# Substitutions in a Minibinder Against a YopX Family Protein

The target is a YopX family protein from Bacillales.

Target sequence: MREIKFKGKAMMTNAELDSMHFIHDNGWFVGNLIQNGNKPWIAGDIVESDPEYIVHDFWVRVNEKSIGQFTGLKDIEQFDKPKELYTGDIVSMHQFLFDGEEVENEIVGVLDYDEEVAAVCLTKMNNKQIQRYMGYGSDENGFKQEKIPVCMFYGLHECSWTYLGNIYENPELLEGESHV

Starting binder: GARKVTRAEAAEIIAAKEAEAAQGLPFEVKSVQPPPDADPDDQWLRVTLGDDNYFYVVLPPDD

The structures and the outcomes below are all computed: each verdict on binding is a prediction resting on a modelled interface, not a measurement.

## Trial 1: p.Glu28Ser

The starting design served as the first baseline, and the substitution fell in the binder's second strand. The prediction ranked the variant about level, so the baseline stayed as it was. Glu28 had sat close to the target's Glu48, two like charges near each other. Ser28 made no steady contact, and the salt bridge between the binder's Lys30 and the target's Asp57 was lost as well. Removing the like charge brought no predicted gain.

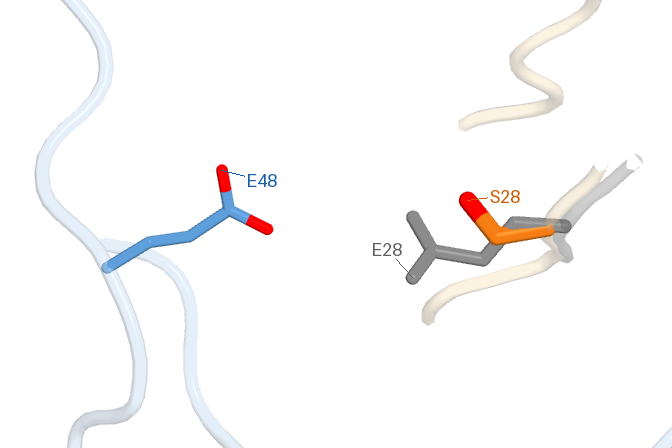
Close-up of p.Glu28Ser, with the old side chain in gray, the new one in orange and the target's Glu48 in blue. The close-ups each come from a single predicted structure, whose polar contacts are dashed; only those that persist from model to model count as bonds in the text.

## Trial 2: p.Leu45Phe

This substitution placed an aromatic ring in the binder's third strand. The variant ranked worse, and the baseline was kept. Leu45 had packed against the target's Met20 and Phe22, a greasy pair well suited to an aliphatic side chain. Phe45 could not be placed reliably in the model. Phenylalanine is also hydrophobic, so its greater size may be the difficulty, though an uncertain pose cannot show this.

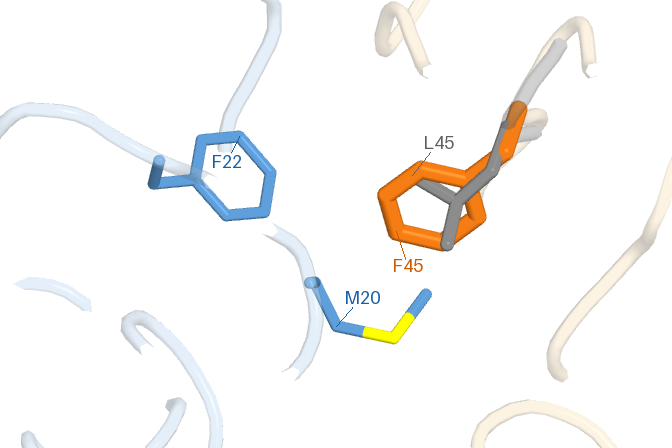
Close-up of p.Leu45Phe beside the target's Met20 and Phe22.

## Trial 3: p.Ile14Glu

Here a charged side chain replaced an aliphatic one in the binder's first helix. The modelled interface deteriorated, leaving the baseline unchanged. Ile14 had rested against the target's Met20. The model gave no trustworthy position for Glu14, so its new surroundings are unknown. A likely reason for the poorer rank is that a negative charge is a bad substitute for a hydrophobic group next to methionine.

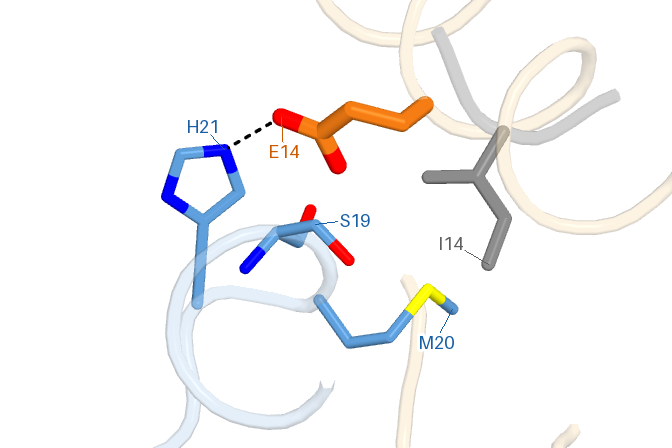
Close-up of p.Ile14Glu, with the target's Ser19, Met20 and His21.

## Trial 4: p.Gln43Met

The substitution exchanged a polar side chain for a hydrophobic one in the third strand. It came out about even in the prediction, and the baseline stood. Gln43 had packed on the target's Met12 and Trp41 while its side chain hydrogen-bonded to the backbone of Trp59. Met43 kept the packing but lost that bond. Nearby, the binder's Asp41 exchanged a backbone hydrogen bond to the target's Arg61 for a salt bridge with Lys39, and Pro40 no longer packed on Asn36. The retained packing may have offset the lost polar contact.

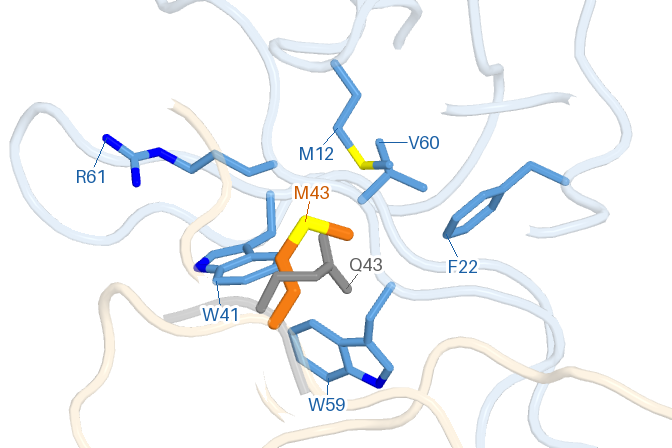
Close-up of p.Gln43Met, with the target's Met12, Phe22, Trp41, Trp59, Val60 and Arg61.

## Trial 5: p.Ser31Ala

This trial removed a hydroxyl group from the second strand. The rank barely moved, and the baseline was retained. Ser31 had packed on the target's Phe22 and Trp59, and its side chain had hydrogen-bonded to the backbone of Trp59. Ala31 gave up the bond, kept both packing contacts and added one with Phe58. Elsewhere, the binder's Pro40 lost its contact with Asn36. Alanine's small, nonpolar side chain probably suits these aromatic neighbours well enough to make up for the missing bond.

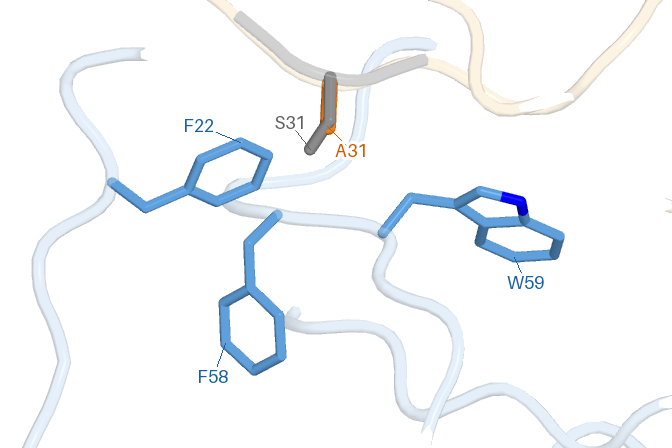
Close-up of p.Ser31Ala against the target's Phe22, Phe58 and Trp59.

## Trial 6: p.Val32Met

The next substitution lengthened a hydrophobic side chain in the loop after the second strand. The modelled interface improved, and p.Val32Met was carried into the new baseline. Val32 had packed on the target's Val55 alone, whereas Met32 reached both Val55 and Tyr53. The binder's Lys30 also gained packing on Val55. Methionine's longer side chain offers more nonpolar surface, which plausibly accounts for the better rank.

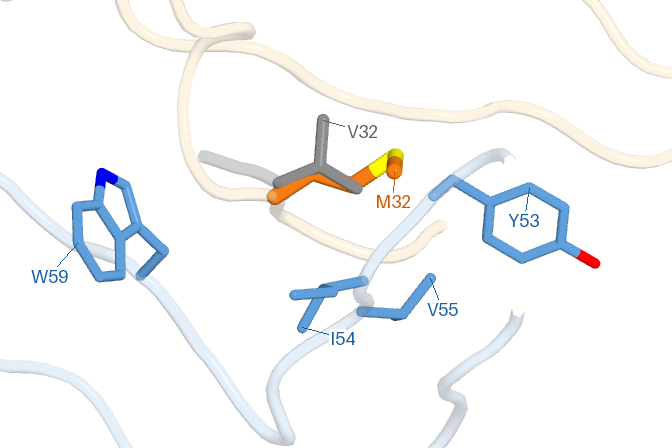
Close-up of p.Val32Met, with the target's Tyr53, Ile54, Val55 and Trp59.

## Trial 7: p.Arg7Lys

On the Met32 baseline, one basic residue replaced another in the first helix. The variant ranked about the same, so Arg7 remained. In this baseline Arg7 packed on the target's Met12, Glu16 and Met20 and formed a salt bridge with Glu16. Lys7 kept the salt bridge and the packing on Glu16 and Met20, losing only Met12. The preserved positive charge opposite Glu16 is a reasonable explanation for the tie.

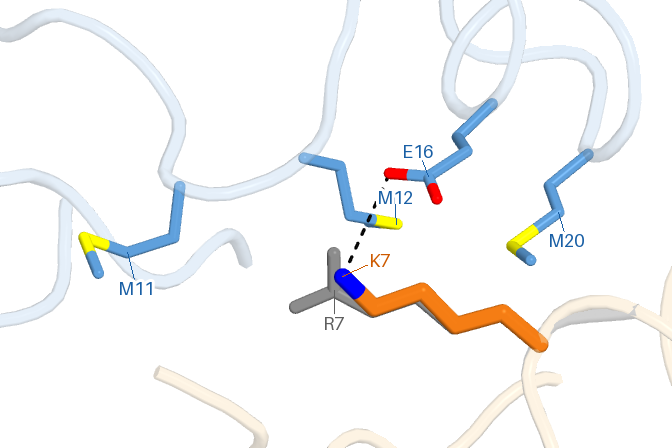
Close-up of p.Arg7Lys, with the target's Met11, Met12, Glu16 and Met20.

## Trial 8: p.Val57Leu

This substitution enlarged an aliphatic side chain in the binder's fourth strand. It came out ahead in the prediction, and the baseline now carried both Met32 and Leu57. Neither Val57 nor Leu57 made a steady contact with the target. The listed changes were losses: the binder's Asp41 no longer packed on the target's Asn38 or made its backbone hydrogen bond to Arg61. The contacts therefore do not explain the improvement.

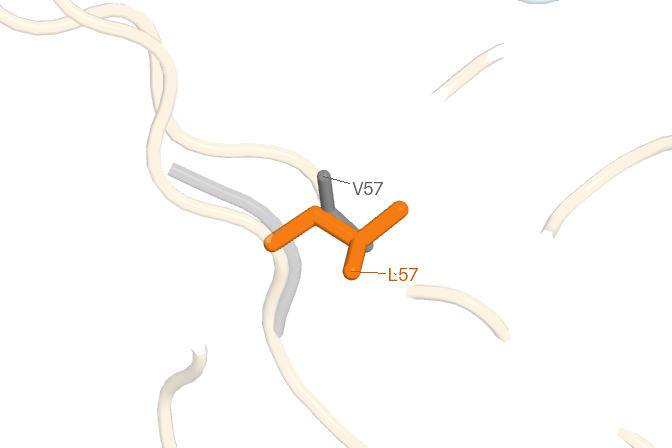
Close-up of p.Val57Leu, with no target residue near enough to be drawn.

## Trial 9: p.Glu28Ser, repeated

The substitution from the first trial was made again, now beside Met32 and Leu57. This time it ranked worse, and Glu28 was kept. As before, Glu28 lay near the target's Glu48 and Ser28 made no steady contact. Easing the like-charge approach might have been expected to help, but neither trial showed a benefit. The contacts do not say why the second result was poorer than the first.

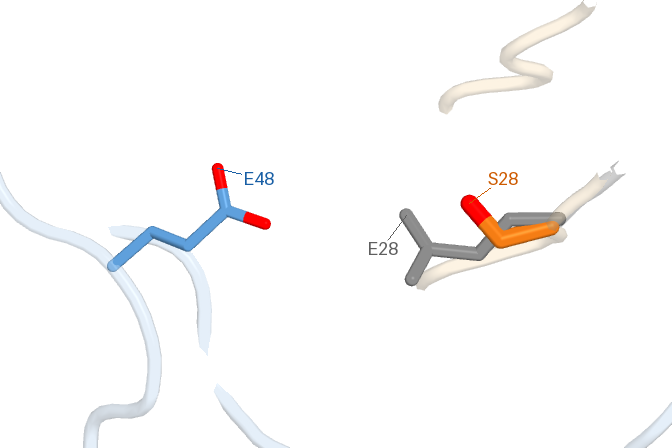
Close-up of p.Glu28Ser on the later baseline, with the target's Glu48.

## Trial 10: p.Lys30Glu

Here the charge was reversed at a second-strand position. The variant fell behind in the prediction, and the baseline held. Lys30 had packed on the target's Val55. Glu30 preserved that packing but brought a negative charge close to the target's Glu48, while the binder's Glu28 was no longer listed near it. Repulsion between Glu30 and Glu48 is the likely cost.

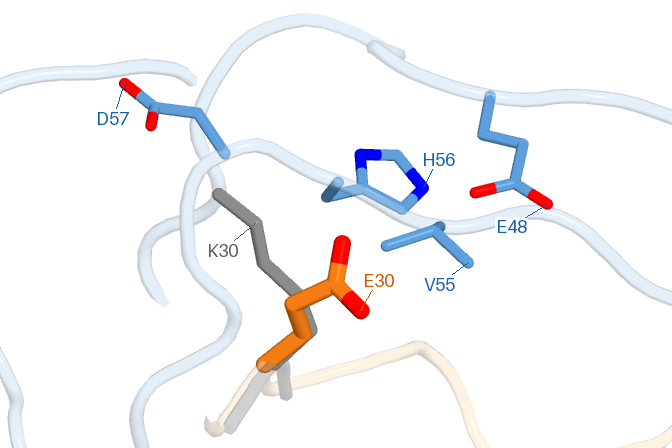
Close-up of p.Lys30Glu, with the target's Glu48, Val55, His56 and Asp57.

## Trial 11: p.Lys30Gln

The same position then received a neutral polar side chain. The prediction put the variant level with the baseline, which did not change. Gln30 still packed on the target's Val55. The binder's Val29 gained packing on Met20, and Glu28 no longer sat close to Glu48. Set beside the glutamate variant, this tie suggests that the negative charge did the harm, rather than the mere loss of lysine's positive one.

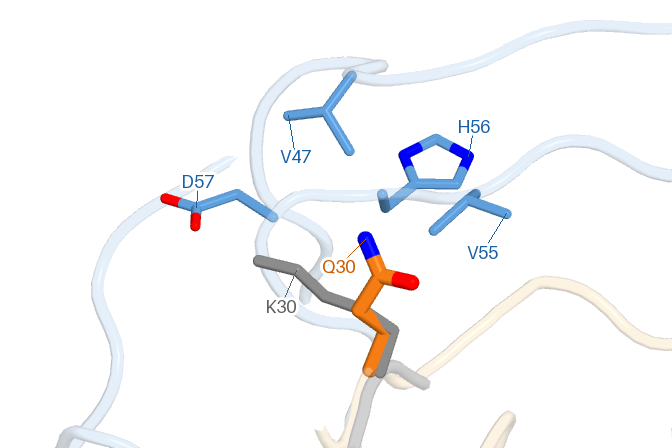
Close-up of p.Lys30Gln, with the target's Val47, Val55, His56 and Asp57.

## Trial 12: p.Pro61Leu

This substitution changed a loop residue near the binder's C-terminus. The modelled interface improved again, and Leu61 joined Met32 and Leu57 in the baseline. Pro61 had made only slight contact with the target's Arg61, whereas Leu61 packed on both Met12 and Arg61. The binder's Gln43 gained packing on Met12, and Asp41 gained packing on Lys39 and a backbone hydrogen bond to Arg61. Arg7 lost its contact with Met12. Leucine's added hydrophobic contact with Met12 probably contributed.

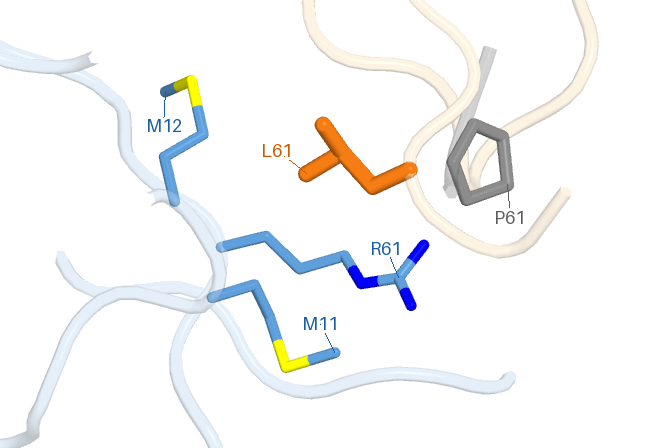
Close-up of p.Pro61Leu, with the target's Met11, Met12 and Arg61.

## Trial 13: p.Leu61Asp

The new leucine was next exchanged for an acidic residue. The variant ranked worse, and Leu61 stayed. Asp61 formed a salt bridge with the target's Arg61 but gave up the packing on Met12. Several neighbouring contacts shifted too: binder residues Met32, Gln43 and Asp62 lost contacts with Val55, Met12 and Arg61 respectively, while Arg7, Pro35 and Asp63 gained contacts with Met12, Tyr53 and Lys39. The new charge pairing apparently did not repay the lost hydrophobic packing.

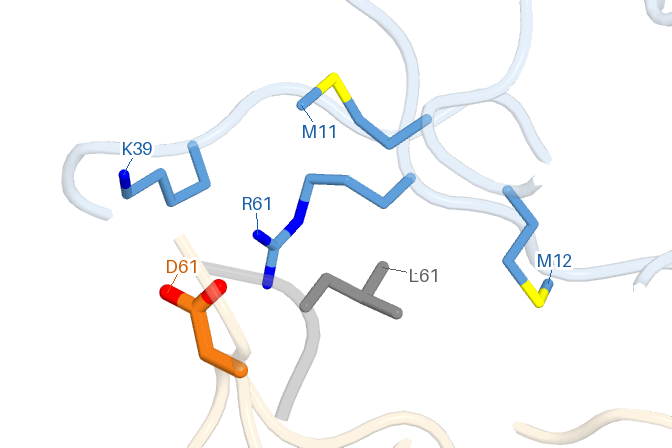
Close-up of p.Leu61Asp, with the target's Met11, Met12, Lys39 and Arg61.

## Trial 14: p.Gln33Met

A hydrophobic side chain replaced a polar one in the loop beside Met32. There was no clear change in rank, and Gln33 was retained. Both Gln33 and Met33 packed on the target's Trp59, with no other contact change listed. That shared packing fits the even result.

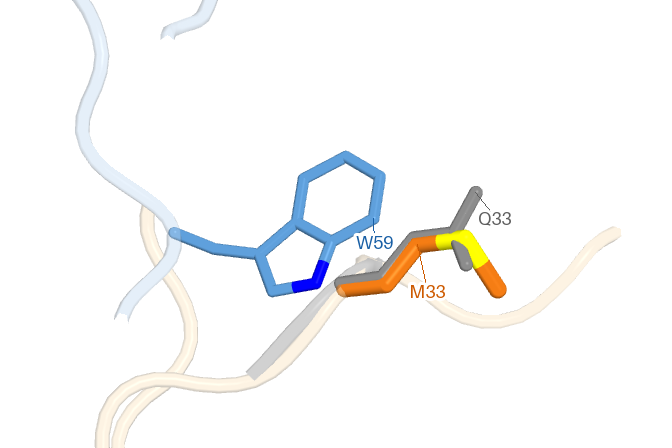
Close-up of p.Gln33Met against the target's Trp59.

## Trial 15: p.Asp41Asn

This loop substitution removed a negative charge. The variant ranked about equal to the baseline, which was left alone. Asp41 had packed on the target's Lys39 and made a backbone hydrogen bond to Arg61. Asn41 made only faint contacts with Asn36, Gly37, Lys39 and Trp41. The binder's Asp62 lost its salt bridge with Arg61, but Arg7 gained packing on Met12, and Pro40 gained packing on Gly37 and a backbone hydrogen bond to Asn36. These gains may have balanced the losses.

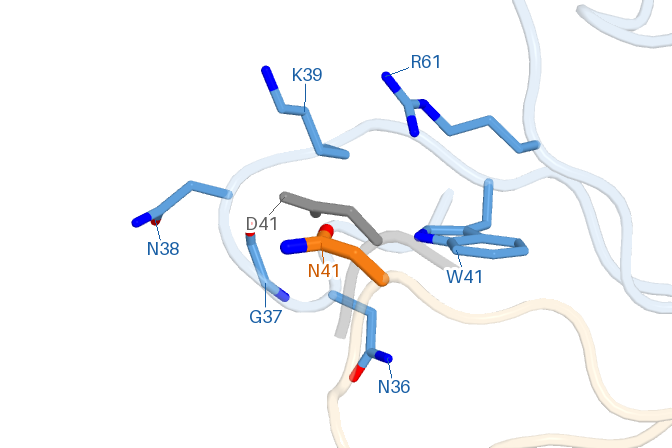
Close-up of p.Asp41Asn, with the target's Asn36, Gly37, Asn38, Lys39, Trp41 and Arg61.

## Trial 16: p.Ile14Leu

Position 14 was revisited with a closely related aliphatic residue. Even so, the variant ranked worse, and Ile14 remained. Both isoleucine and leucine packed on the target's Met20, so the listed contacts do not account for the drop. The two side chains are equal in size but branch differently, and that shape difference may matter here.

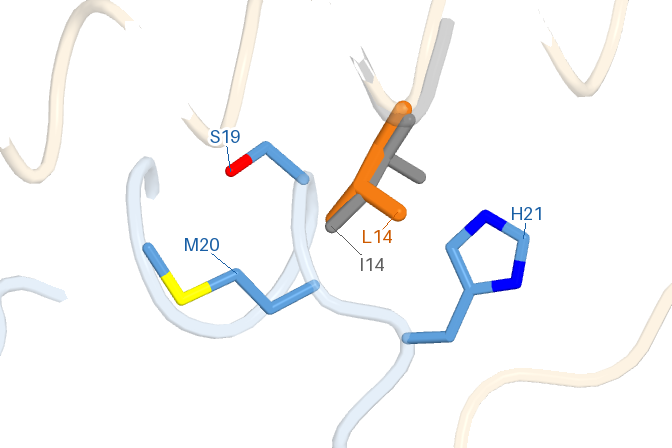
Close-up of p.Ile14Leu, with the target's Ser19, Met20 and His21.

## Trial 17: p.Ala11Lys

Here a long, charged side chain replaced a small one in the first helix. The modelled interface deteriorated sharply, and Ala11 was kept. Ala11 had only brushed the target's Ser19, whereas Lys11 packed on it. Yet the binder's Leu59 lost its packing on Met20, and Leu61 lost Met12. Asp41 exchanged its backbone hydrogen bond to Arg61 for salt bridges with Lys39 and Arg61, and Pro40 gained a backbone hydrogen bond to Trp41. Lysine's bulk may have disturbed the hydrophobic packing nearby.

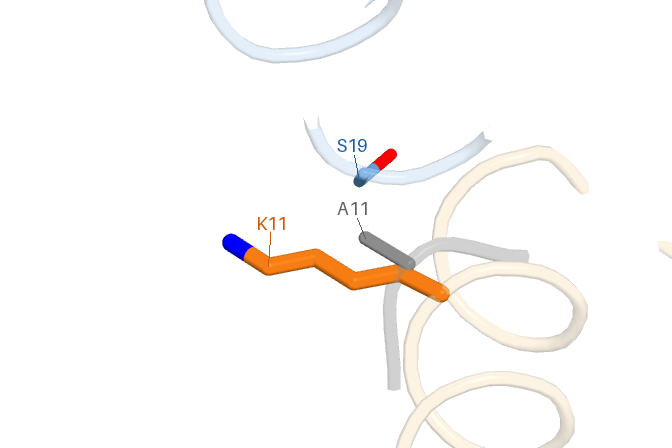
Close-up of p.Ala11Lys beside the target's Ser19.

## Trial 18: p.Glu18Leu

This substitution replaced an acidic residue in the first helix with an aliphatic one. It ranked far worse, and the baseline kept Glu18. Glu18 had hydrogen-bonded to the target's His21 and packed against it. Leu18 had no dependable modelled position, but leucine's side chain cannot form a hydrogen bond, and that loss probably contributed.

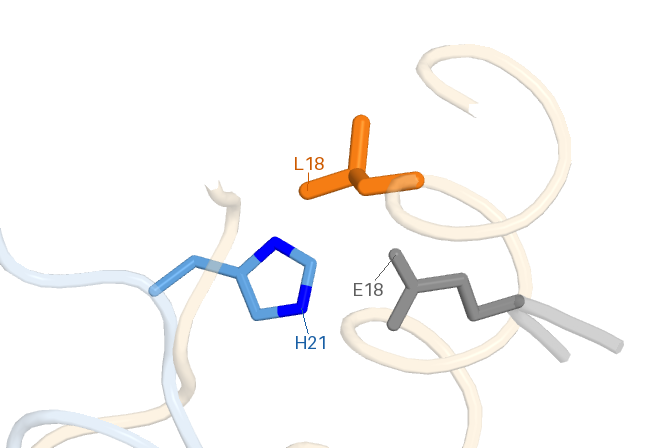
Close-up of p.Glu18Leu, with the variant laid onto the earlier design's pose beside the target's His21.

## The Final Design

The overall best design was the baseline carrying p.Val32Met, p.Val57Leu and p.Pro61Leu. It ranked far better than the starting design in the prediction, and its modelled interface was a confident one.

Final binder: GARKVTRAEAAEIIAAKEAEAAQGLPFEVKSMQPPPDADPDDQWLRVTLGDDNYFYLVLPLDD

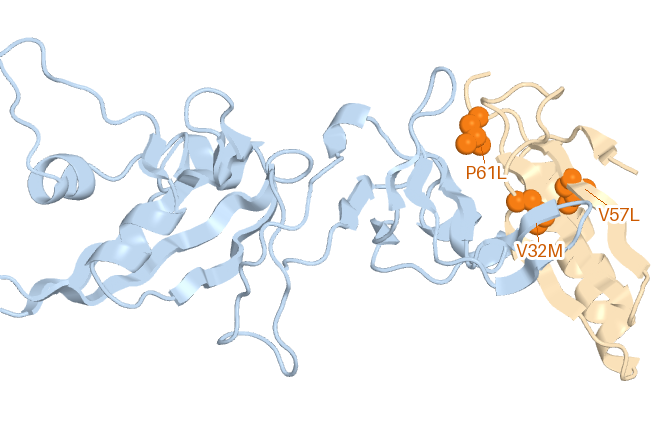
The whole final complex, with the target in pale blue, the binder in pale orange and the side chains that differ from the start as orange spheres.

## What This Target Wants From a Binder

The predictions favor hydrophobic side chains around the target's Met12, Met20 and Phe22. Leucine at binder position 45 and isoleucine at 14 outranked every replacement tried, and leucine at 61 outranked both proline and aspartate. Methionine at 32 was favored over valine, alongside wider contact with Tyr53 and Val55.

Polar groups matter at particular places. Glutamate at 18, which meets the target's His21, was strongly favored over leucine. A basic residue at 7 suits Glu16, with arginine and lysine ranking alike. At 30, lysine and glutamine were equivalent while glutamate was worse, so added negative charge near Glu48 is best avoided. Glutamate at 28 is a caution against applying that rule everywhere: serine never improved on it.

Positions 31, 33, 41 and 43 each tolerated the one replacement tried, provided the rest of the interface stayed in place. Position 11 appears to need a small residue, since lysine there was heavily disfavored. Leucine at 57 was favored without touching the target, a reminder that contacts alone do not explain every prediction.